Student: The target is a bacterial phenylalanine--tRNA ligase: MTAPKDIFFPPLNREIGSRHPINQVKSELTELLTSFGFSVAEGPEVESEEYNFDKLNIPATHPAREMHDTFYVNNKTQVLRTHTSPVQVRTMLSSKPPIAVVSPGKVYRKDDDATHLPMFHQIEGLYVDENVNFAHLKDLIYKICHSLFGAEAQLRFRPSYFPFTEPSAEVDVLFGDKWLEILGCGVVNPKVLENCDIDSNQYSGLAFGLGIERIAMLKYEVKDIRDFYKSNLDFLRQFK

The starting nanobody is: EVQLVESGGGLVQAGGSLRLSCVASGIKIELLNPAWYRQPPGNERDWVATIHIDDIEYADSVKGRFTVSRDNAKNTLYLQMNSLEPEDTATYYCWDRLLKIWGQGTLVTVSS

In silico complex, binder last:
């Protein structure tokens, strides 16, 4: 059953066919993650600031919340979601652990740079259970990357910062002689669990997120993200 | 269908050794990160060990006596148990967290 479209919100999809490289990568990632035991969850693309920022430990003063970085809609009372993480918030508010969900979908970021897309696709995962830690997160990330890029793929974890995870990391994969970033991940910040009525003394969470266009660029050796959306038949024939 | 099947349990004297096997079917073992658990008679299941991509965690009660290993060609996880004590008596289980799959268990009895 399809949800009705938001009447303020123009159709957000450019129509892309089922064989489009972005849709192929999205389907492959979704199928892979469900084979690991994750369920697929979806949510609205127009979100409250509470779900898009506050519940995720992103303070009101954070630069991402400024109008030049975020699309504000409905007389500035709502936003176009900047990540699919609000689906995780909704899931945690409506379900008890153990939780294992992935949320693929469109996300939106305002862009002053002509080389960026204001809409792109993410897939984010959330696992909440007892007695999970960063070692379990590493196991999961290796499974994902080895399935996508082969058992010989070399990974590195770089410490990073995201308000909704602690510790946080960005993960690079070695392609030829270059390390290329493919995803962000971390242990869910206890504050986020508590914001979603989950006892952080009993449960811990693991989260990860991949940009689908980024994965497609790496997998198909595409250097310009805009090439995915051109109507160039010769370019599109490279993908099956 | 993914399954985990344990074997190798039996009766052993204190101080002895035993090797348990957990054979996976329906999936390659290297795609699992299984844990060993045990359930002593009349008690809750206790965690024993977890194999991670780059480390193996052991419960304090078994450190230095138990060793986990994996043979990918045989699709099998092993638990080598040395210097067994009567308190190691339990049904031993292989478990995968994400798929929520338990094996049926194998009984180990350590006599004094």
């Amino acid at each position: 059953m399809t949800a009705p479209k938001d009447i303020f919100f123009p159709p957000l999809n450019r129509e892309i066919g089922s064989r489009h490289p972005i849709n192929q990568v999205k389907s492959e990632l979704t199928e892979l993650l469900t084979s690991f035991g994750f369920s697929v969850a979806e949510g609205p693309e127009v979100e409250s600031e509470e779900y898009n920022f506050d519940k995720l430990n992103i303070p009101a003063t954070h630069p991402a919340r400024e109008m030049h970085d975020t699309f504000y809609v409905n007389n500035k009372t709502q936003v176009l979601r900047t990540h699919t993480s609000p689906v995780q918030v909704r899931t945690m508010l409506s379900s008890k652990p153990p939780i294992a969900v992935v949320s693929p979908g469109k996300v939106y970021r305002k862009d002053d740079d002509a080389t960026h897309l204001p809409m792109f696709h993410q897939i984010e995962g959330l696992y909440v259970d007892e007695n999970v830690n960063f070692a379990h997160l590493k196991d999961l990330i290796y499974k994902i990357c080895h399935s996508l890029f082969g058992a010989e793929a070399q990974l590195r974890f770089r410490p990073s910062y995201f308000p909704f995870t602690e510790p946080s990391a960005e993960v690079d994969v070695l392609f030829g002689d270059k390390w290329l970033e493919i995803l962000g991940c971390g242990v869910v910040n206890p504050k986020v669990l508590e914001n979603c009525d989950i006892d952080s003394n009993q449960y811990s969470g693991l989260a990860f997120g991949l940009g689908i266009e980024r994965i497609a660029m790496l997998k198909y050796e595409v250097k310009d993200i805009r090439d995915f959306y051109k109507s160039n038949l010769d370019f599109l024939r490279q993908f099956k | 269908e993914v399954q985990l099947v344990e074997s190798g349990g039996g009766l052993v004297q204190a101080g002895g050794s035993l090797r348990l096997s957990c054979v996976a079917s329906g999936i390659k073992i290297e795609l699992l990160n299984p844990a060993w658990y045990r359930q002593p008679p009349g008690n809750e299941r206790d965690w024993v060990a977890t194999i991670h991509i780059d480390d193996i965690e052991y419960a304090d009660s078994v450190k230095g006596r138990f060793t986990v290993s994996r043979d990918n060609a045989k699709n099998t996880l092993y638990l080598q148990m040395n210097s067994l004590e009567p308190e190691d008596t339990a049904t031993y289980y292989c478990w995968d967290r994400l798929l929520k799959i338990w094996g049926q268990g194998t009984l180990v009895t350590v006599s004094s």

Tutor: Every structure and binding effect discussed here is computed rather than measured.

Student: What does the first trial, I53->L + L99->K, do, numbering the nanobody sequentially?

Tutor: Binder I53 rests against target K138 and Y142, its backbone hydrogen-bonding to D139, while binder L99 lies on target F36. The pair is predicted to bind far worse than the starting design, our incumbent, and has no reliable placement. Altered branching or a charge beside an aromatic ring could be responsible.

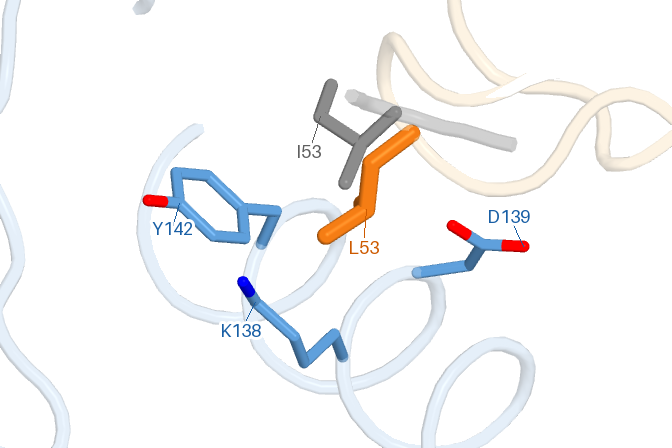
I53->L is overlaid on the incumbent's pose, with the old side chain gray, the new one orange and target K138, D139 and Y142 blue. Only one of the repeated predictions is pictured each time, with dashes for its possible hydrogen bonds; the discussion ignores those that don't recur across predictions.

Student: What about N33->H?

Tutor: Binder N33 only grazes target D139 and K143. The calculation strongly disfavors the replacement and yields no dependable structure. Perhaps a ring is too bulky here.

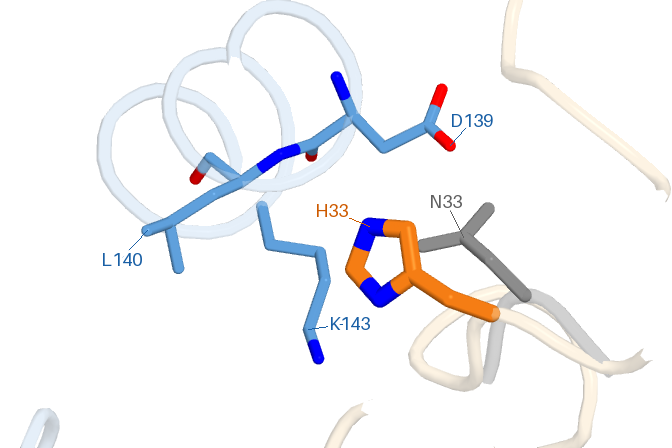
N33->H is overlaid near target D139, L140 and K143.

Student: And L31->I?

Tutor: Binder L31 hydrogen-bonds through its backbone to target K143. The variant is predicted to bind much worse, with its position unresolved. Isoleucine offers the same backbone groups, so that contact doesn't explain the result.

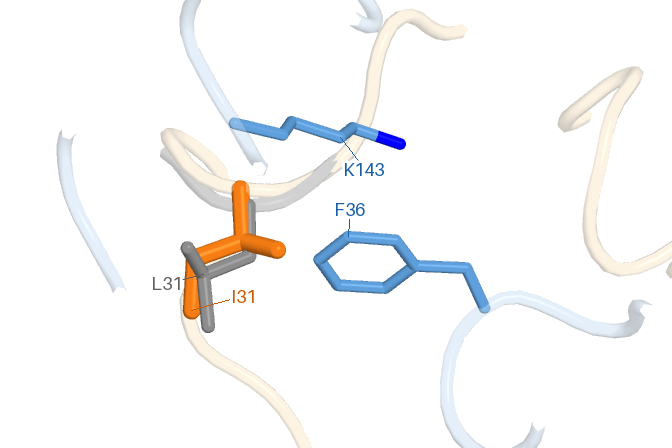
L31->I appears with target F36 and K143.

Student: How does R97->S + L99->I fare?

Tutor: Binder R97 lies against target Y127 and V132, forms a salt bridge with D129, and hydrogen-bonds to the backbone of E130 and N131. Binder L99 meets target F36. The pair is heavily disfavored and cannot be placed reliably. Serine probably cannot span arginine's network, though either replacement could contribute.

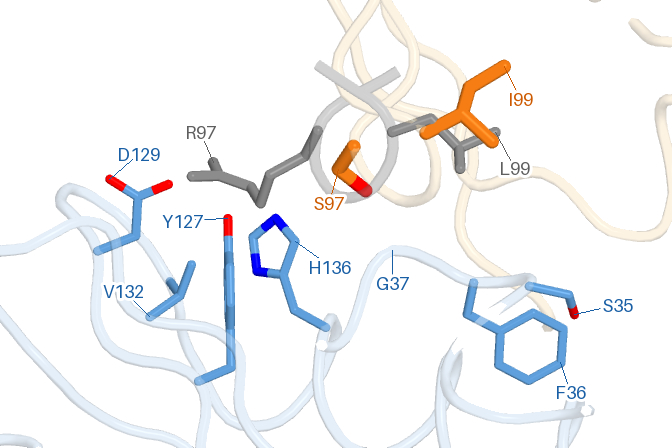
R97->S + L99->I is overlaid near target F36, Y127 and D129.

Student: What happens with H52->S + R97->Q?

Tutor: Binder H52 nestles against target A135, H136 and D139, hydrogen-bonding to the last, and binder R97 pairs with target D129. Predicted binding is far worse, with no credible arrangement. Losing the ring's packing, the positive charge or both may be the cause.

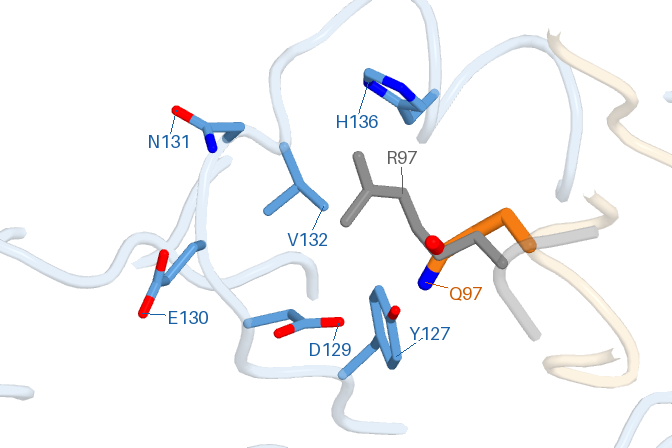
R97->Q is overlaid near target Y127, D129 and V132.

Student: And N33->R + L98->M?

Tutor: Binder N33 brushes target D139 and K143, while binder L98 sits against target F38 and Y127. The calculation strongly disfavors this pair and leaves its contacts uncertain. Arginine might crowd or repel target K143, but this trial cannot separate the replacements.

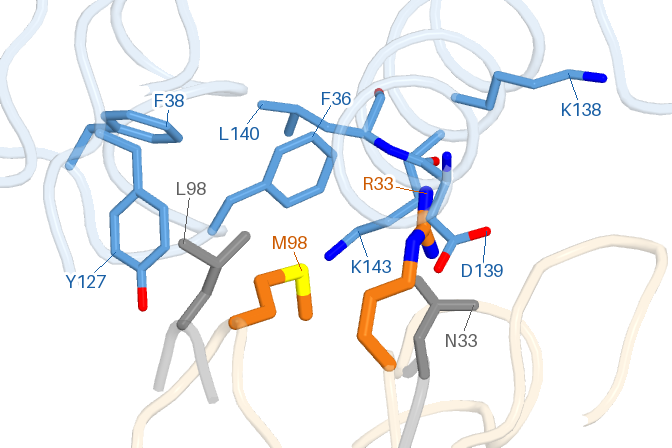
N33->R + L98->M is overlaid near target F38, Y127, D139 and K143.

Student: What does L31->N + L98->M give?

Tutor: Binder L31 has the backbone bond to target K143, and binder L98 contacts target F38 and Y127. This design is predicted to bind better and becomes the incumbent, carrying both replacements forward. Those contacts persist, and binder N33 gains a hydrogen bond to target K143. Asparagine may subtly reposition its loop, or flexible methionine may fit the aromatic rings better; neither earns the credit alone. Since methionine is tolerated here, N33->R looks the likelier problem in the previous trial.

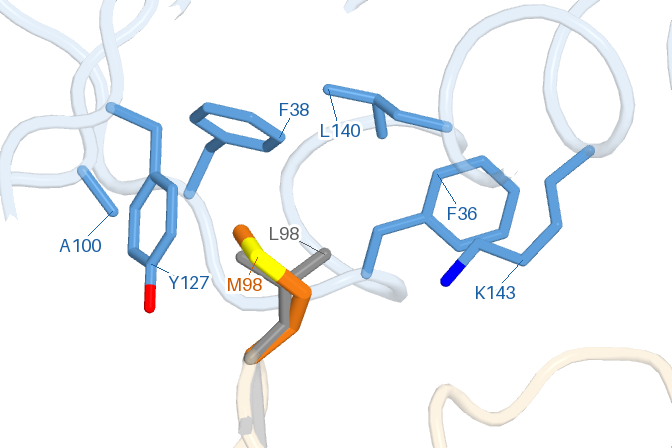
L98->M appears with target F38, Y127 and L140.

Student: How about L32->Y + I53->L?

Tutor: Binder L32 scarcely reaches target K143, while binder I53 contacts target K138, D139 and Y142. The pair is predicted to bind much worse than the new incumbent and has no trustworthy placement. Both trials containing I53->L fare badly, suggesting that isoleucine's shape matters, although neither isolates it.

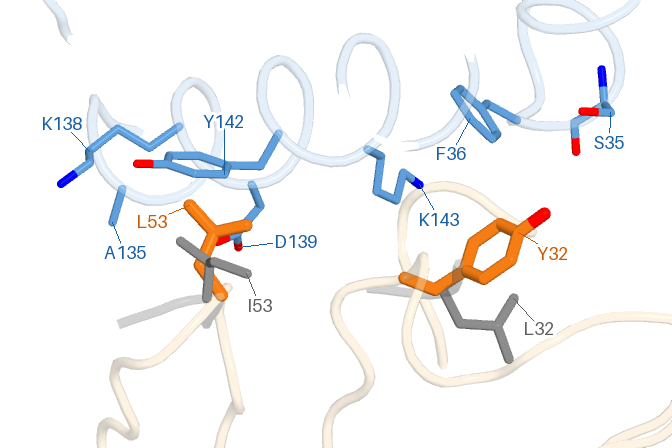
L32->Y + I53->L is overlaid near target K138, Y142 and K143.

Student: And L99->R?

Tutor: In this incumbent, binder L99 lightly touches target S35, F36 and G37. Arginine is strongly disfavored by the calculation, with no clear binding position. A long, charged side chain probably suits this uncharged patch poorly.

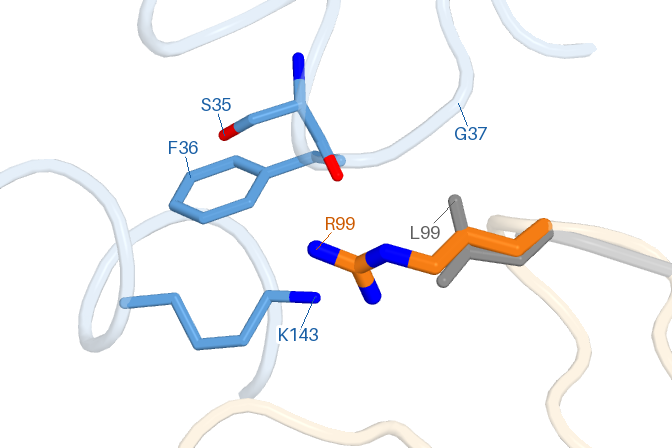
L99->R is overlaid near target S35, F36 and G37.

Student: What comes of L32->Q + I51->V?

Tutor: Binder L32 and I51 make glancing contact with target K143 and D139, respectively. Predicted binding is far worse, and the complex is unresolved. Such faint contacts don't explain this; the two residues may instead support the nanobody's own loops.

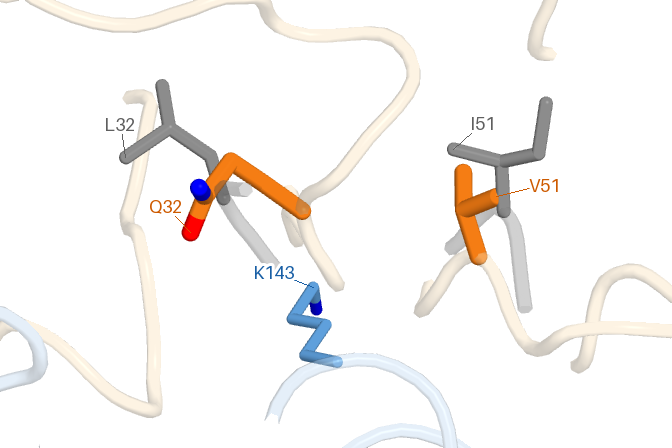
L32->Q + I51->V appears with target K143.

Student: What about L99->N?

Tutor: Binder L99 again starts out skimming target S35, F36 and G37. The calculation heavily disfavors asparagine and finds no convincing fit. It is close to leucine in size but polar, so a nonpolar surface beside target F36 may matter.

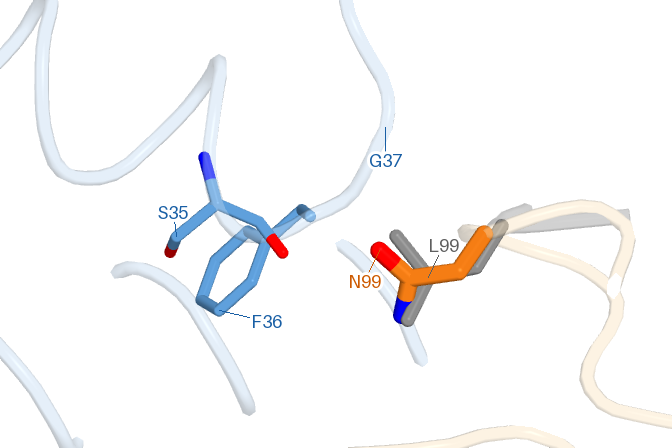
L99->N is overlaid near target S35, F36 and G37.

Student: How does R97->Y + K100->E do?

Tutor: Binder R97 retains its network around target D129, now also touching H136 and hydrogen-bonding to Y127. Binder K100 leans on target P98, hydrogen-bonds to Y127 and forms another salt bridge with D129. The variant is predicted to bind far worse, without dependable contacts. Removing both positive charges and putting a negative one near that aspartate plausibly turns attraction into repulsion.

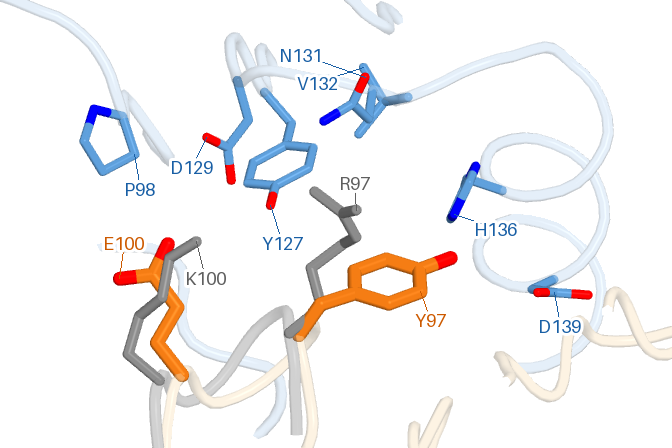
R97->Y + K100->E is overlaid near target P98, Y127 and D129.

Student: And L32->N + D54->N?

Tutor: Binder L32 grazes target K143, and binder D54 forms a salt bridge with target K138. The pair is strongly disfavored, and its placement is uncertain. Neutral asparagine cannot keep that charge pairing, though losing leucine could also matter.

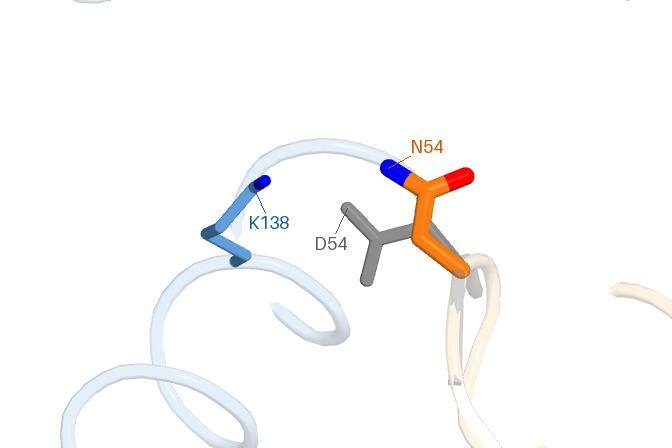
D54->N is overlaid near target K138.

Student: What happens with N31->K + K100->G?

Tutor: Binder N31 bonds through its backbone to target K143, while binder K100 engages target P98, Y127 and D129. This design is predicted to bind much worse and lacks a reliable arrangement. Glycine has no side chain to make those contacts, and the new lysine might repel target K143.

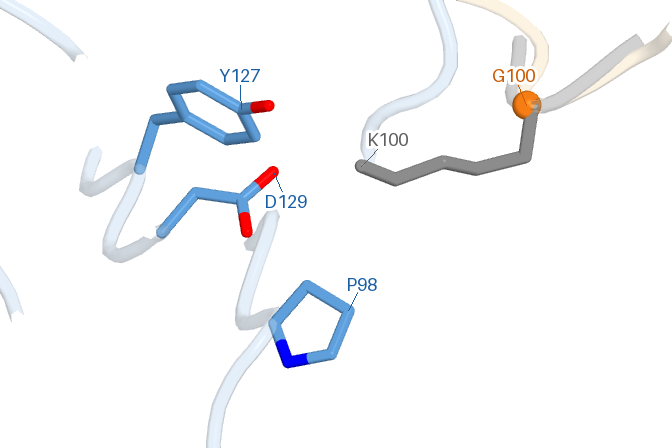
K100->G is overlaid near target P98, Y127 and D129.

Student: How about I53->D + R97->Q?

Tutor: Binder I53 rests on target K138 and Y142 with its backbone bonded to D139, and binder R97 holds the network around target D129. The calculation strongly disfavors the pair and gives no credible complex. Aspartate may sacrifice packing and repel target D139, while glutamine cannot form a salt bridge.

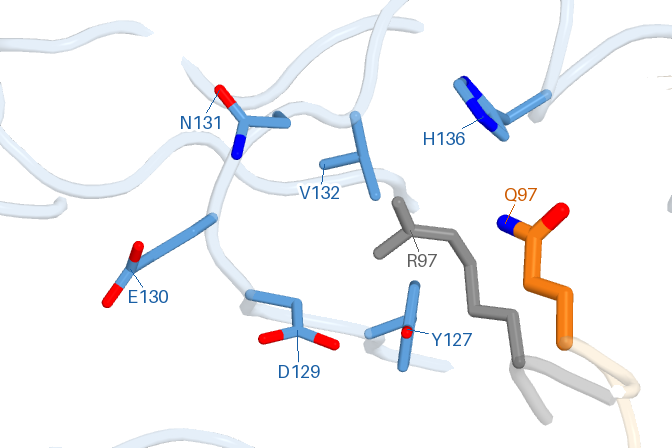
R97->Q is overlaid near target Y127, D129 and H136.

Student: And M98->F?

Tutor: Binder M98 lies against target F38 and Y127. Phenylalanine is favored by the calculation, making this the incumbent. It keeps target Y127 and trades F38 for L140 and L206. The larger, rigid ring probably fills this hydrophobic patch more completely.

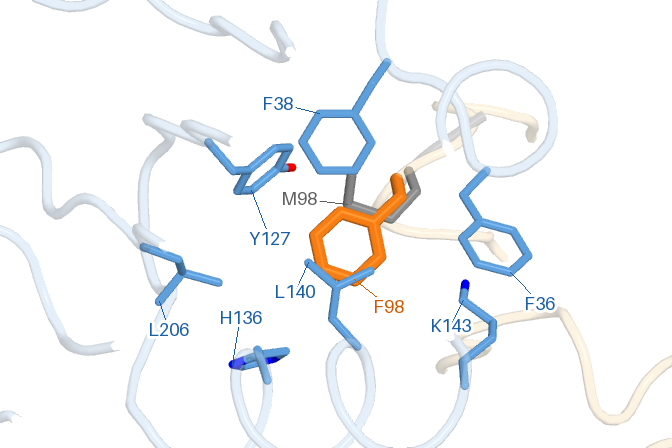
M98->F appears with target F38, Y127, L140 and L206.

Student: Which design is best overall?

Tutor: The one carrying L31->N + L98->F relative to the start: EVQLVESGGGLVQAGGSLRLSCVASGIKIENLNPAWYRQPPGNERDWVATIHIDDIEYADSVKGRFTVSRDNAKNTLYLQMNSLEPEDTATYYCWDRFLKIWGQGTLVTVSS

It is predicted to bind far better than the starting nanobody, with moderate confidence in the modelled interface.

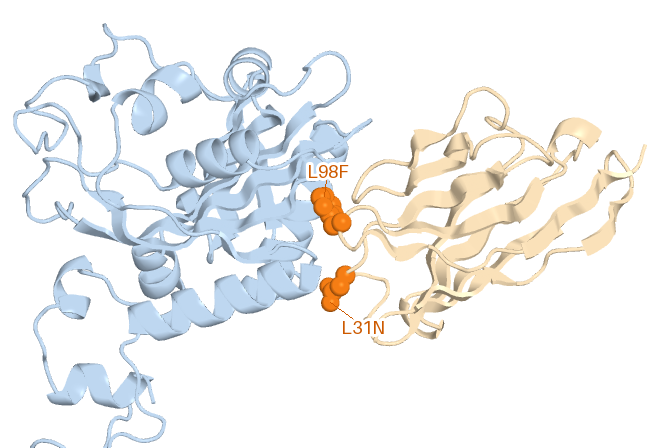
The final complex shows the target in pale blue and the binder in pale orange, with the side chains from L31->N + L98->F as orange spheres.

Student: What does this target want from a binder?

Tutor: The predictions favor a hydrophobic contact flanked by matched charges. In the binder's CDR3, that means an aromatic ring at 98 against target Y127, L140 and L206, leucine at 99 beside target F36, and positive R97 and K100 around target D129. In CDR2, they favor H52 bonding to target D139, I53 against target Y142, and negative D54 opposite target K138. In CDR1, small polar N31 and N33 engage target K143, the former through its backbone.

They disfavor removing those charges, putting polar or charged residues at binder position 99, and enlarging 33. Even conservative replacements at 31 or 53, or changes to lightly contacting L32, call for caution, though much of this evidence comes from paired replacements whose individual effects remain uncertain.